# Mutating a minibinder against a Chryseobacterium Activator of HSP90 ATPase

The starting design was a 67-residue minibinder, two helices followed by a short tail, directed at the Activator of HSP90 ATPase from Chryseobacterium.

Target sequence: MEPITIKITILEPLQKVWDYFYHPKHIMKWNFATPNWHCPKASIDFRVGGHFNYRMECRDKSYGYDFAGTIEEIREKEYVRTKLTDGRTVEVFFNELDPEMTEIVQIFEPEHKYSREMQRMAWYAILDRFHKHVENAK

Starting binder: MSRRERLKRELDEALERLRRRLRERGRLTEEDREEFRRARRNFSDAERDVFESFLYILYLFRRIFRR

The predicted pose of the binder on its target:
Amino acid sequence: MEPITIKITILEPLQKVWDYFYHPKHIMKWNFATPNWHCPKASIDFRVGGHFNYRMECRDKSYGYDFAGTIEEIREKEYVRTKLTDGRTVEVFFNELDPEMTEIVQIFEPEHKYSREMQRMAWYAILDRFHKHVENAK
Amino acid sequence: MSRRERLKRELDEALERLRRRLRERGRLTEEDREEFRRARRNFSDAERDVFESFLYILYLFRRIFRR
Repeated sequence: MEPITIKITILEPLQKVWDYFYHPKHIMKWNFATPNWHCPKASIDFRVGGHFNYRMECRDKSYGYDFAGTIEEIREKEYVRTKLTDGRTVEVFFNELDPEMTEIVQIFEPEHKYSREMQRMAWYAILDRFHKHVENAK
Repeated sequence: MSRRERLKRELDEALERLRRRLRERGRLTEEDREEFRRARRNFSDAERDVFESFLYILYLFRRIFRR
């Protein structure tokens, strides 16, 4: 399917944004779209060929799934490309607009079970939660 | 123009102003930062409102977050 692009500008340094995006203890705090969900466990072997697994669950425990895949490319503090277990590609670009201002651009292949707009809004909600997490951390 | 589209335009304009001020002055004040944060929050809130309304109407809320 044609990929979807989302982006956000964060008023934090690139190094902090990068570290918070790929650190499991931070990932568990931001990687969910609505308050009814959470990410109770996250693991990532952050190297080319490394595997990641983010456990996603409804807080009422009625349903859960794994968001998982393999890292195919890393350009330090610039770009990461992953392949999800179902073969979909996710790309994340990190652009330093200023020493205290970072843009993230995510480009992901949607699955066909759900509308493109639903998926765009869900992934944007997660990215928006990420920005709040980074900017609220001291 | 829809509320969401207007707020997206306002966010894009706010980012452009922020970057211009940084280029011209070499730094940003806290007031400059708060102006941008407000525009970003307004847009993000509008996105969330549409998202939640769509989920409710389509009965997809459980399926989306159960997958």

The binder's second helix made most of the contacts. Its R33, F36, R37 and R40 lay over the target segment from I8 to L11, with R37 and R40 also reaching target E135. From F43 to F54, it ran along the target helix bearing M118, M121, Y124 and D128. The first helix added contacts with target T9, D98, M101 and E117.

All structures were computed, and whether a mutation helped, hurt or preserved binding was decided by calculation rather than measurement. Each round mutated the incumbent, the best design up to that point, and was compared with it.

## R40V/E47W

Binder R40 hydrogen-bonded to the target's T9 backbone and H131, formed a salt bridge with E135 and leaned on I8. Binder E47 paired with target R120 and lay against Y124. Predicted affinity fell sharply with the two mutations, and the starting design remained the incumbent. The binder shifted, V40 touched only target H131, and W47 rested on M121 and Y124. Losing the polar links at both sites probably hurt, though their shares could not be separated.

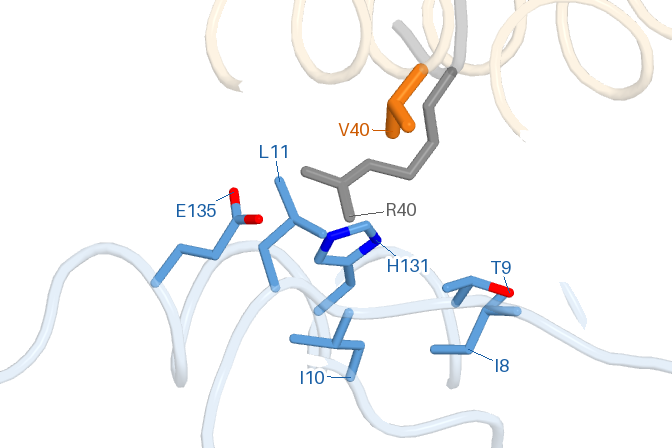
R40V near target T9, H131 and E135, with the old side chain gray, the new one orange and target residues blue. These views use one predicted model apiece and draw its polar contacts as dashes; the text follows the consensus of the predictions, so the two can differ.

## E47N/R62G

Binder E47 had its salt bridge to target R120 and its contact with Y124, while R62, in the tail, had no steady partner. The pair was predicted to stabilize the complex, and this design became the incumbent. N47 hydrogen-bonded to the target's M121 backbone and nestled against M121 and Y124. G62 touched nothing consistently, but binder L58 gained contact with target Y114, and binder I64 with target W37. A short amide may fit close to the target helix, and glycine may let the tail turn toward the surface; neither was tested alone.

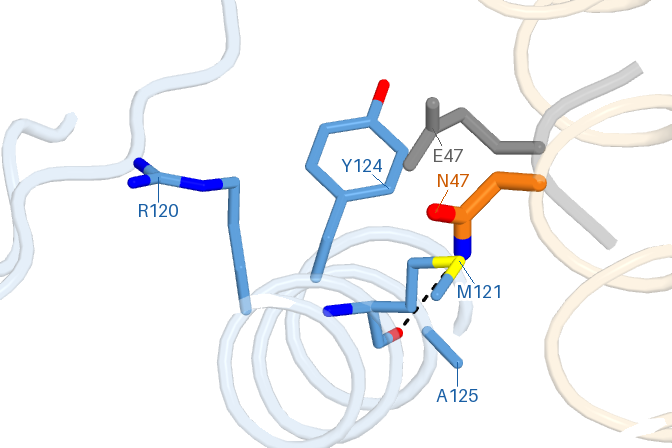
E47N beside target R120, M121, Y124 and A125.

## R66G

In the new incumbent's tail, R66 hydrogen-bonded to target Y63 and lay against Y65. With glycine there, predicted binding was weaker, and the mutation was dropped. G66 had no steady contact, and its binder neighbors F65 and R67 also lost interactions. The arginine probably helped hold the whole tail in place.

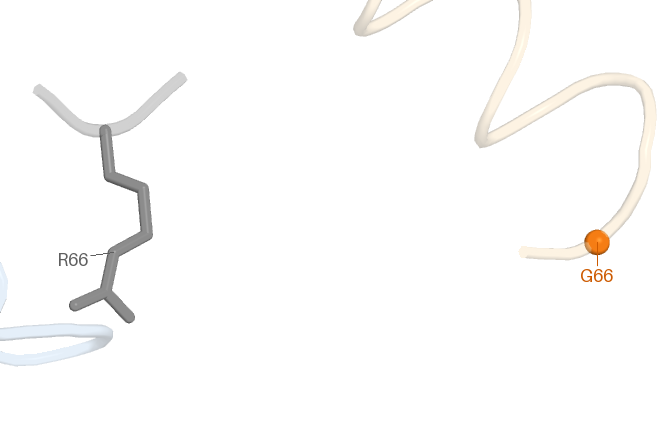
R66G, with the old binder overlaid on the new pose and no target residue near enough to draw.

## R67S

The binder's last residue, R67, lay among target Y65, F67, W123 and I126. It hydrogen-bonded to N31 and, through its backbone, to Y65 and R88. Serine was expected to reduce affinity and was not kept. S67 found no lasting partner, and binder I64 lost its backbone bond to target Y114. Serine is probably too small to occupy this largely aromatic pocket.

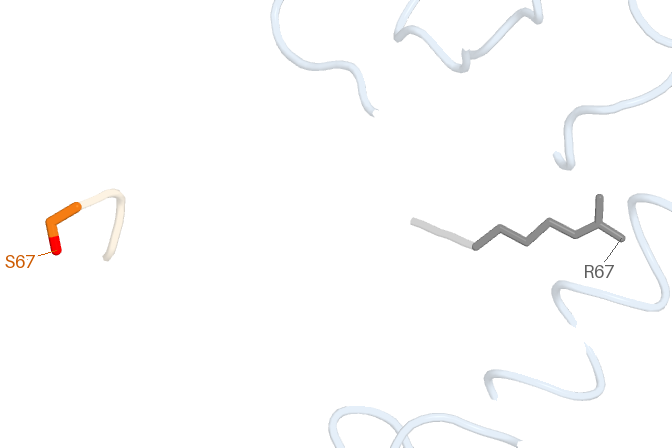
R67S, with the old binder superimposed on the new pose and no target residue within drawing range.

## R40E/F43Y

Binder R40 linked target T9, H131 and E135, and binder F43 rested on target Y124. By the model, the double mutant was far less likely to bind, so the incumbent stayed. The pose shifted, and Y43 still met Y124. E40 kept a hydrogen bond to target H131 but lost T9 and E135 and sat near the acidic D128. Charge repulsion is a plausible cause, although the tyrosine may have contributed.

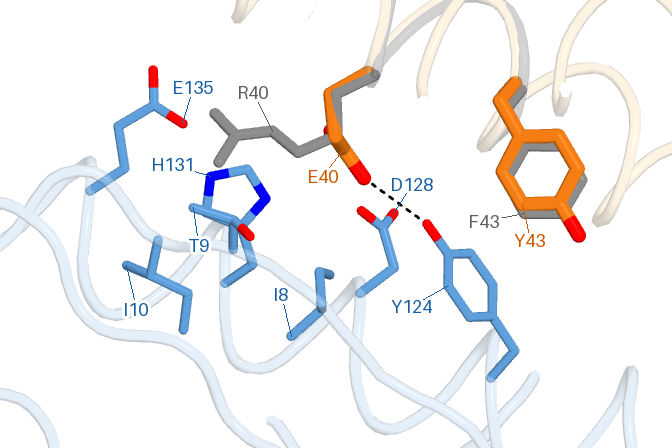
R40E/F43Y with target T9, Y124, D128, H131 and E135.

## F43A/L55Y

Binder F43 lay against target Y124, whereas binder L55 only grazed T34 and M118. These mutations were predicted to destabilize the complex severely and were discarded. A43 no longer reached the target, and Y55 merely brushed its N36, W37 and M118. Binder I64 also came away from target W37 and Y63. An aromatic contact seems to have been given up for little return, but either mutation could have been responsible.

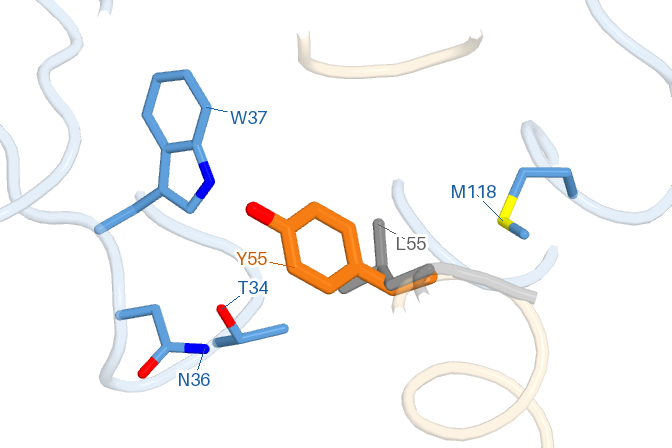
L55Y near target T34, N36, W37 and M118.

## R66F

Binder R66, with its hydrogen bond to target Y63 and its contact with Y65, was replaced by an aromatic residue. Predicted affinity decreased, leaving the incumbent in place. F66 made only a backbone hydrogen bond to target W123, and binder I64 lost its hold on W37, Y63 and Y114. Taken with R66G, this suggests that the position needs a long side chain that can hydrogen-bond, rather than bulk alone.

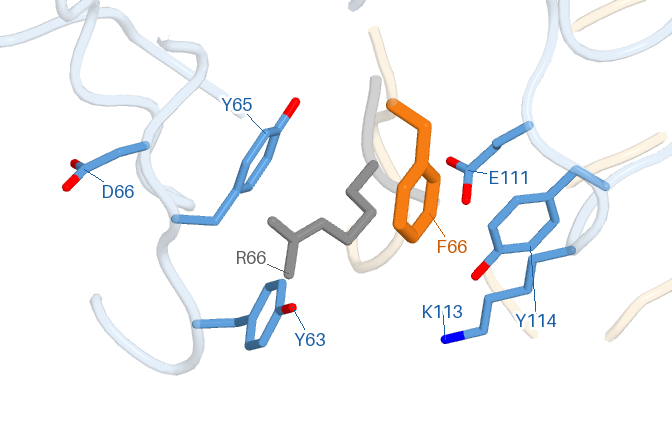
R66F with target Y63, Y65, D66 and Y114.

## R67F

Binder R67 occupied the pocket formed by target Y65, F67, W123 and I126, with a hydrogen bond to N31. Phenylalanine was expected to enhance affinity, and it joined E47N/R62G in the new incumbent. The ring settled against target A33, F67, A122, W123 and I126. The N31 bond went, but the backbone bonds to target Y65 and R88 remained, and binder R66 gained one to target Y114. The pocket appears to prefer a large nonpolar group, which would also account for the serine result.

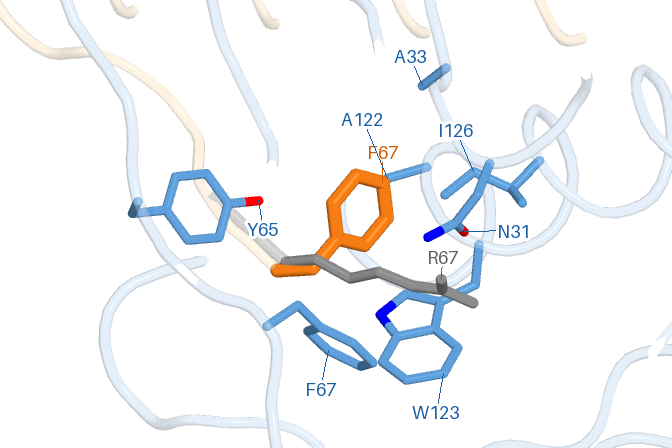
R67F among target N31, A33, Y65, F67, A122, W123 and I126.

## R40K

This mutation kept the positive charge of binder R40, which touched target I8, T9, H131 and E135. Predicted binding was much weaker, and arginine was retained. K40 reproduced both hydrogen bonds and the salt bridge, losing only I8, while the binder's tail shed contacts with target W37, Y114 and F67. The local contacts hardly explain so large an effect. Arginine's broad, flat guanidinium group may hold several partners in a geometry that lysine cannot match.

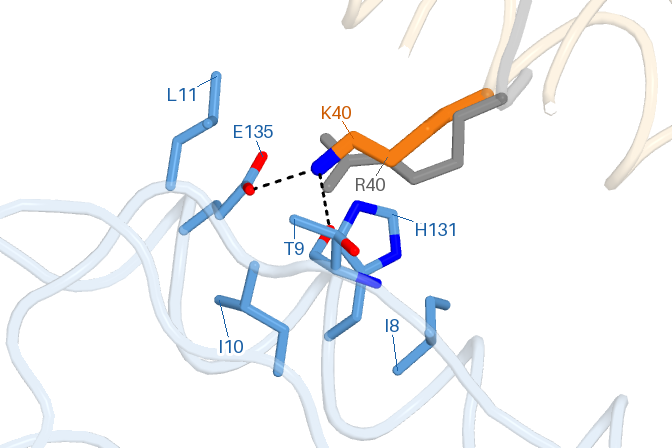
R40K beside target I8, T9, H131 and E135.

## R40K/F51Y

Binder R40 bridged the target's T9 strand and the helix bearing H131 and E135. Binder F51 sat among target A33, T34, M118, M121 and A122. The combination was far less likely to bind, by the model, and was set aside. No reliable pose emerged, so its contacts could not be read. R40K had already been damaging alone, leaving the tyrosine's part unclear in this round.

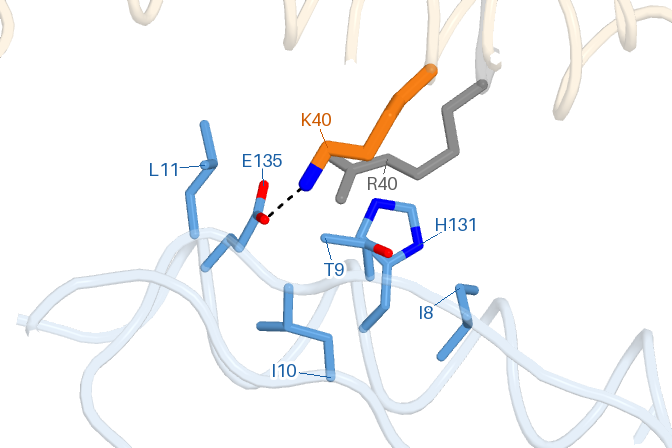
R40K with target I8, T9, H131 and E135.

## R40K/F65G

Here the mutation of binder R40, partner of target T9, H131 and E135, came with one at binder F65, which covered target Y114, M118 and A122. Predicted affinity dropped steeply, and neither was adopted. K40 again made the polar contacts, but G65 had no steady partner. Binder F54, L58 and I64 lost contact with target M118, Y114 and W37, respectively. Removing the ring may have loosened this end of the interface, adding to the cost of lysine.

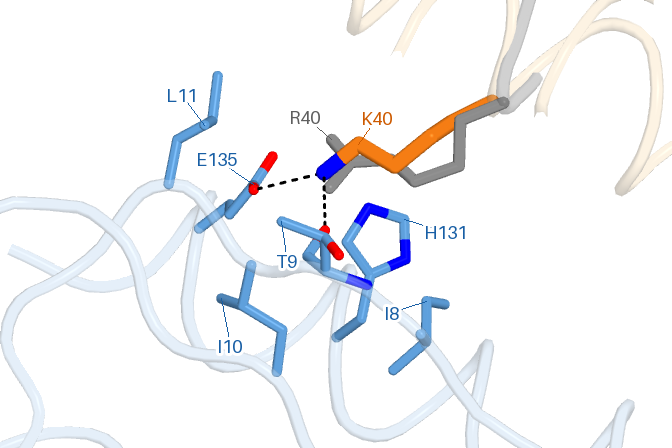
R40K next to target T9, L11, H131 and E135.

## F51Y

On its own, this mutation added a hydroxyl to binder F51, in the patch formed by target A33, T34, M118, M121 and A122. It was predicted to destabilize the complex greatly and was not carried forward. Y51 kept most of those contacts but lost M118 and gained no hydrogen bond, and the binder's tail lost several contacts. The snug, mostly nonpolar site probably offers a hydroxyl neither room nor a partner.

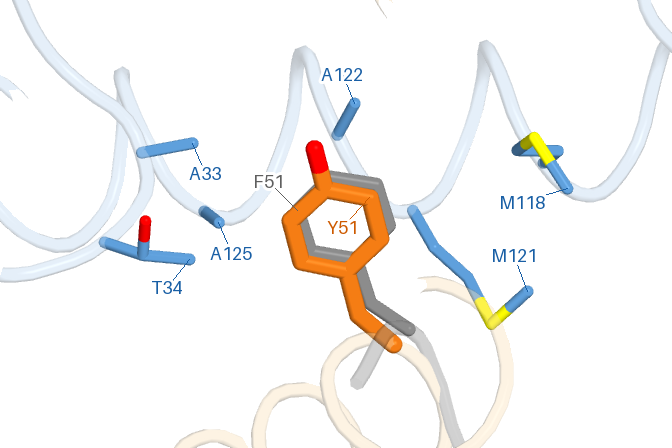
F51Y among target A33, T34, M118, M121 and A122.

## L28Y

Binder L28, in the loop between the helices, made only glancing contact with target M101. Tyrosine was expected to reduce affinity, so leucine stayed. Y28 actually made fuller contact with M101, and no losses appeared elsewhere, so the contacts do not explain the outcome.

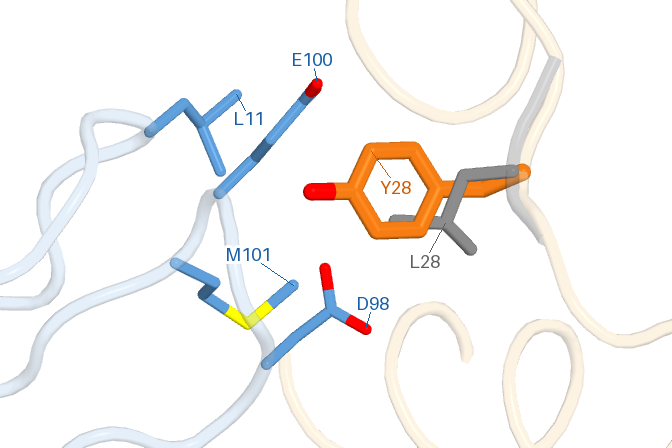
L28Y near target L11, D98, E100 and M101.

## F51Y/R63K

Binder F51 filled the patch around target A33 and M121, while R63, in the tail, skimmed target K113 and Y114. Predicted binding was far weaker for the pair, and the incumbent stood. Y51 again lost target M118, K63 had no steady contact, and the tail lost links to target Y114, F67 and R88. F51Y had caused a large drop alone, so little can be inferred about R63K.

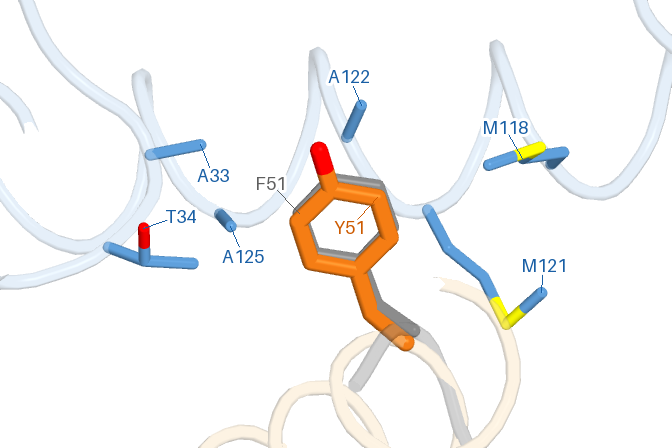
F51Y with target A33, T34, M118, M121 and A122.

## R40K/R66G

Two binder arginines were replaced: R40, which engaged target T9, H131 and E135, and R66, which engaged target Y63, Y65 and Y114. The model rated this design much less likely to bind, and it was dropped. It could not be placed on the target with confidence. Each mutation had been unfavorable separately, and together they probably weakened two distant anchors at once.

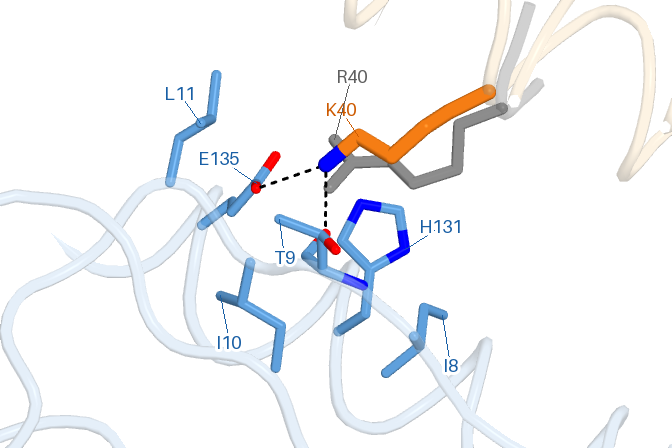
R40K near target I8, T9, H131 and E135.

## F65G

Binder F65, whose ring lay on target Y114, M118 and A122, was now mutated alone. Predicted affinity decreased sharply, and phenylalanine was kept. G65 made just a backbone hydrogen bond to target Y114. Binder R66 lost its bonds to target Y63 and Y114, and binder F67 lost target A33. The ring probably both covers nonpolar surface and positions the residues after it, which flexible glycine would do poorly.

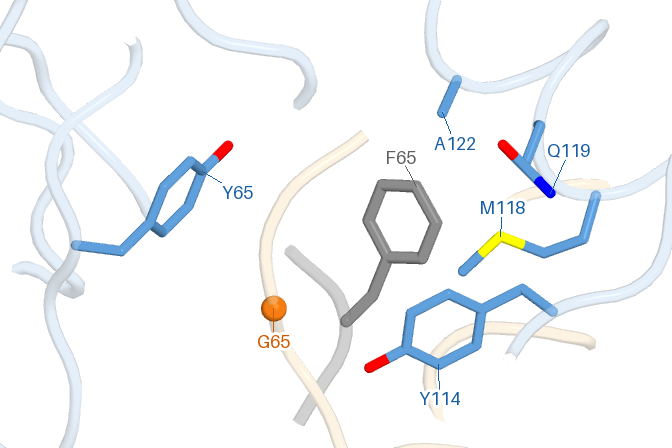
F65G beside target Y65, Y114, M118, Q119 and A122.

## R38K

Binder R38, on the second helix, had no regular contact with the target. Lysine left predicted affinity essentially unchanged, and the incumbent was retained. K38 had no partner either. The swap that was so costly at position 40 was presumably tolerated here because the side chain lay outside the interface.

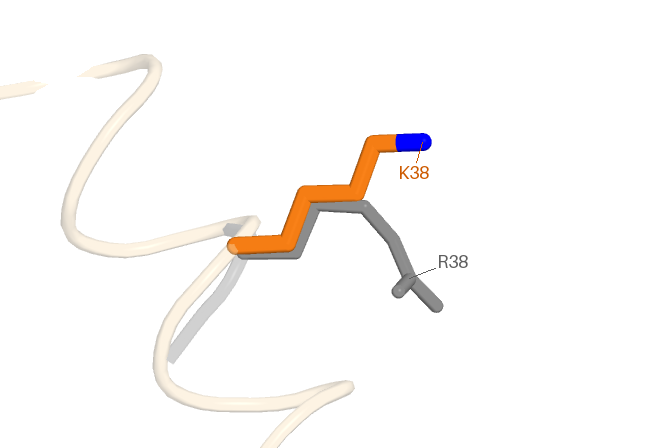
R38K, with no target residue close enough to be shown.

## L58A/F67K

Binder L58 rested on target Y114 and M118, and binder F67 filled the pocket at target W123 and I126. Mutating both was expected to reduce affinity greatly, and the design was discarded. Neither A58 nor K67 held a steady contact, and binder I64 lost target W37, Y63 and Y114. The tail apparently came loose without these two nonpolar supports, though their separate costs are unknown.

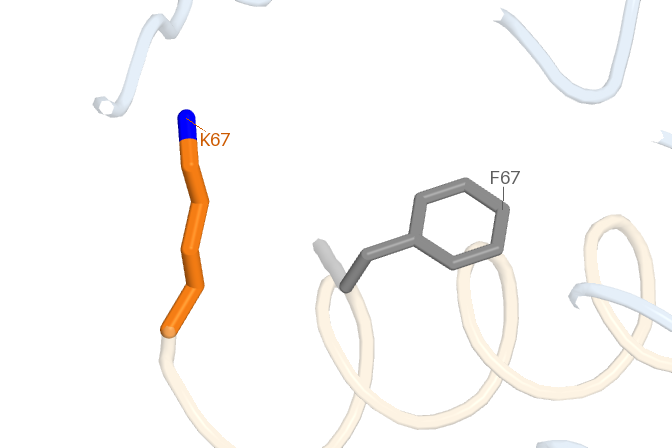
L58A/F67K at position 67, with the old binder laid over the new pose and no target residue near enough to draw.

## R40M

Methionine offered a long, uncharged replacement for binder R40, which touched target I8 and made polar links to T9, H131 and E135. The complex was predicted to be much less stable, and the incumbent held. M40 lay against I8 and H131 but made neither the hydrogen bonds nor the salt bridge. Since lysine kept those links and also fared poorly, the site seems to need arginine's combination of shape, charge and hydrogen bonding.

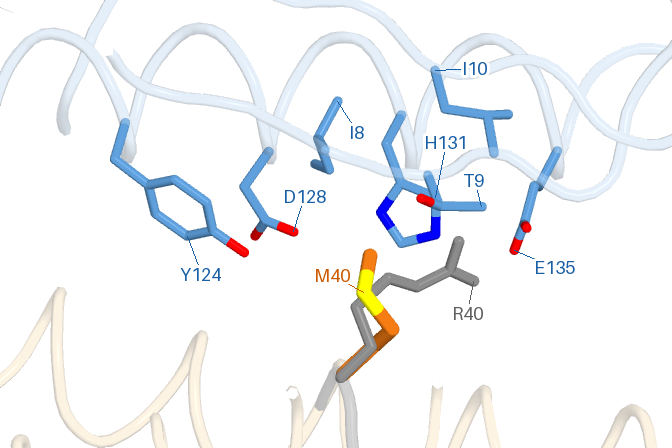
R40M with target I8, T9, D128, H131 and E135.

## The best design

The best design carried E47N/R62G/R67F. Its predicted binding was far stronger than that of the starting design, and its interface was modelled with confidence.

Final binder: MSRRERLKRELDEALERLRRRLRERGRLTEEDREEFRRARRNFSDANRDVFESFLYILYLFGRIFRF

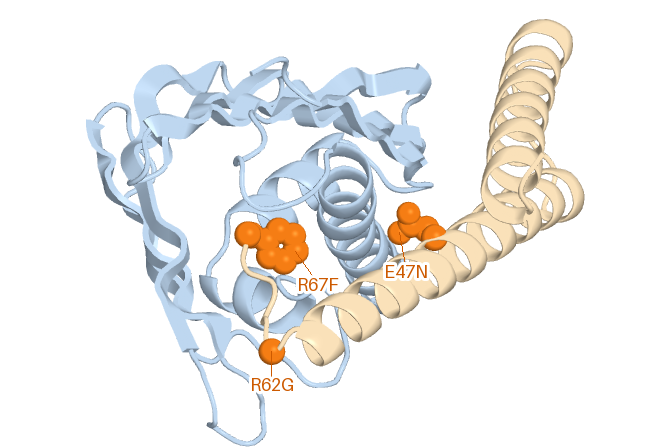
The whole final complex, with the target pale blue, the binder pale orange and the side chains that differ from the start as orange spheres.

## What this target wants from a binder

The predictions favor a helix lying along the target's M118 to E135 face, with a polar anchor at one end and a well-seated tail at the other. The anchor is arginine at binder position 40, joining target T9, H131 and E135. Midway, they favor phenylalanine at 51, in the nonpolar patch around target A33 and M121. Binder F43, F54 and L58 supply further nonpolar contact, although none was tested alone. Asparagine at 47 and glycine at 62 were favored as a pair.

In the tail, the predictions favor phenylalanine at 65 over target Y114 and M118, arginine at 66 beside target Y63 and Y65, and phenylalanine at 67 in the pocket at target W123 and I126. They argue against replacing binder R40, even with lysine, against adding a hydroxyl at 51 or a tyrosine at 28, and against shrinking any of the last three residues. Conservative swaps deserve caution inside this interface: the only one that left predicted affinity intact was at position 38, which made no steady contact.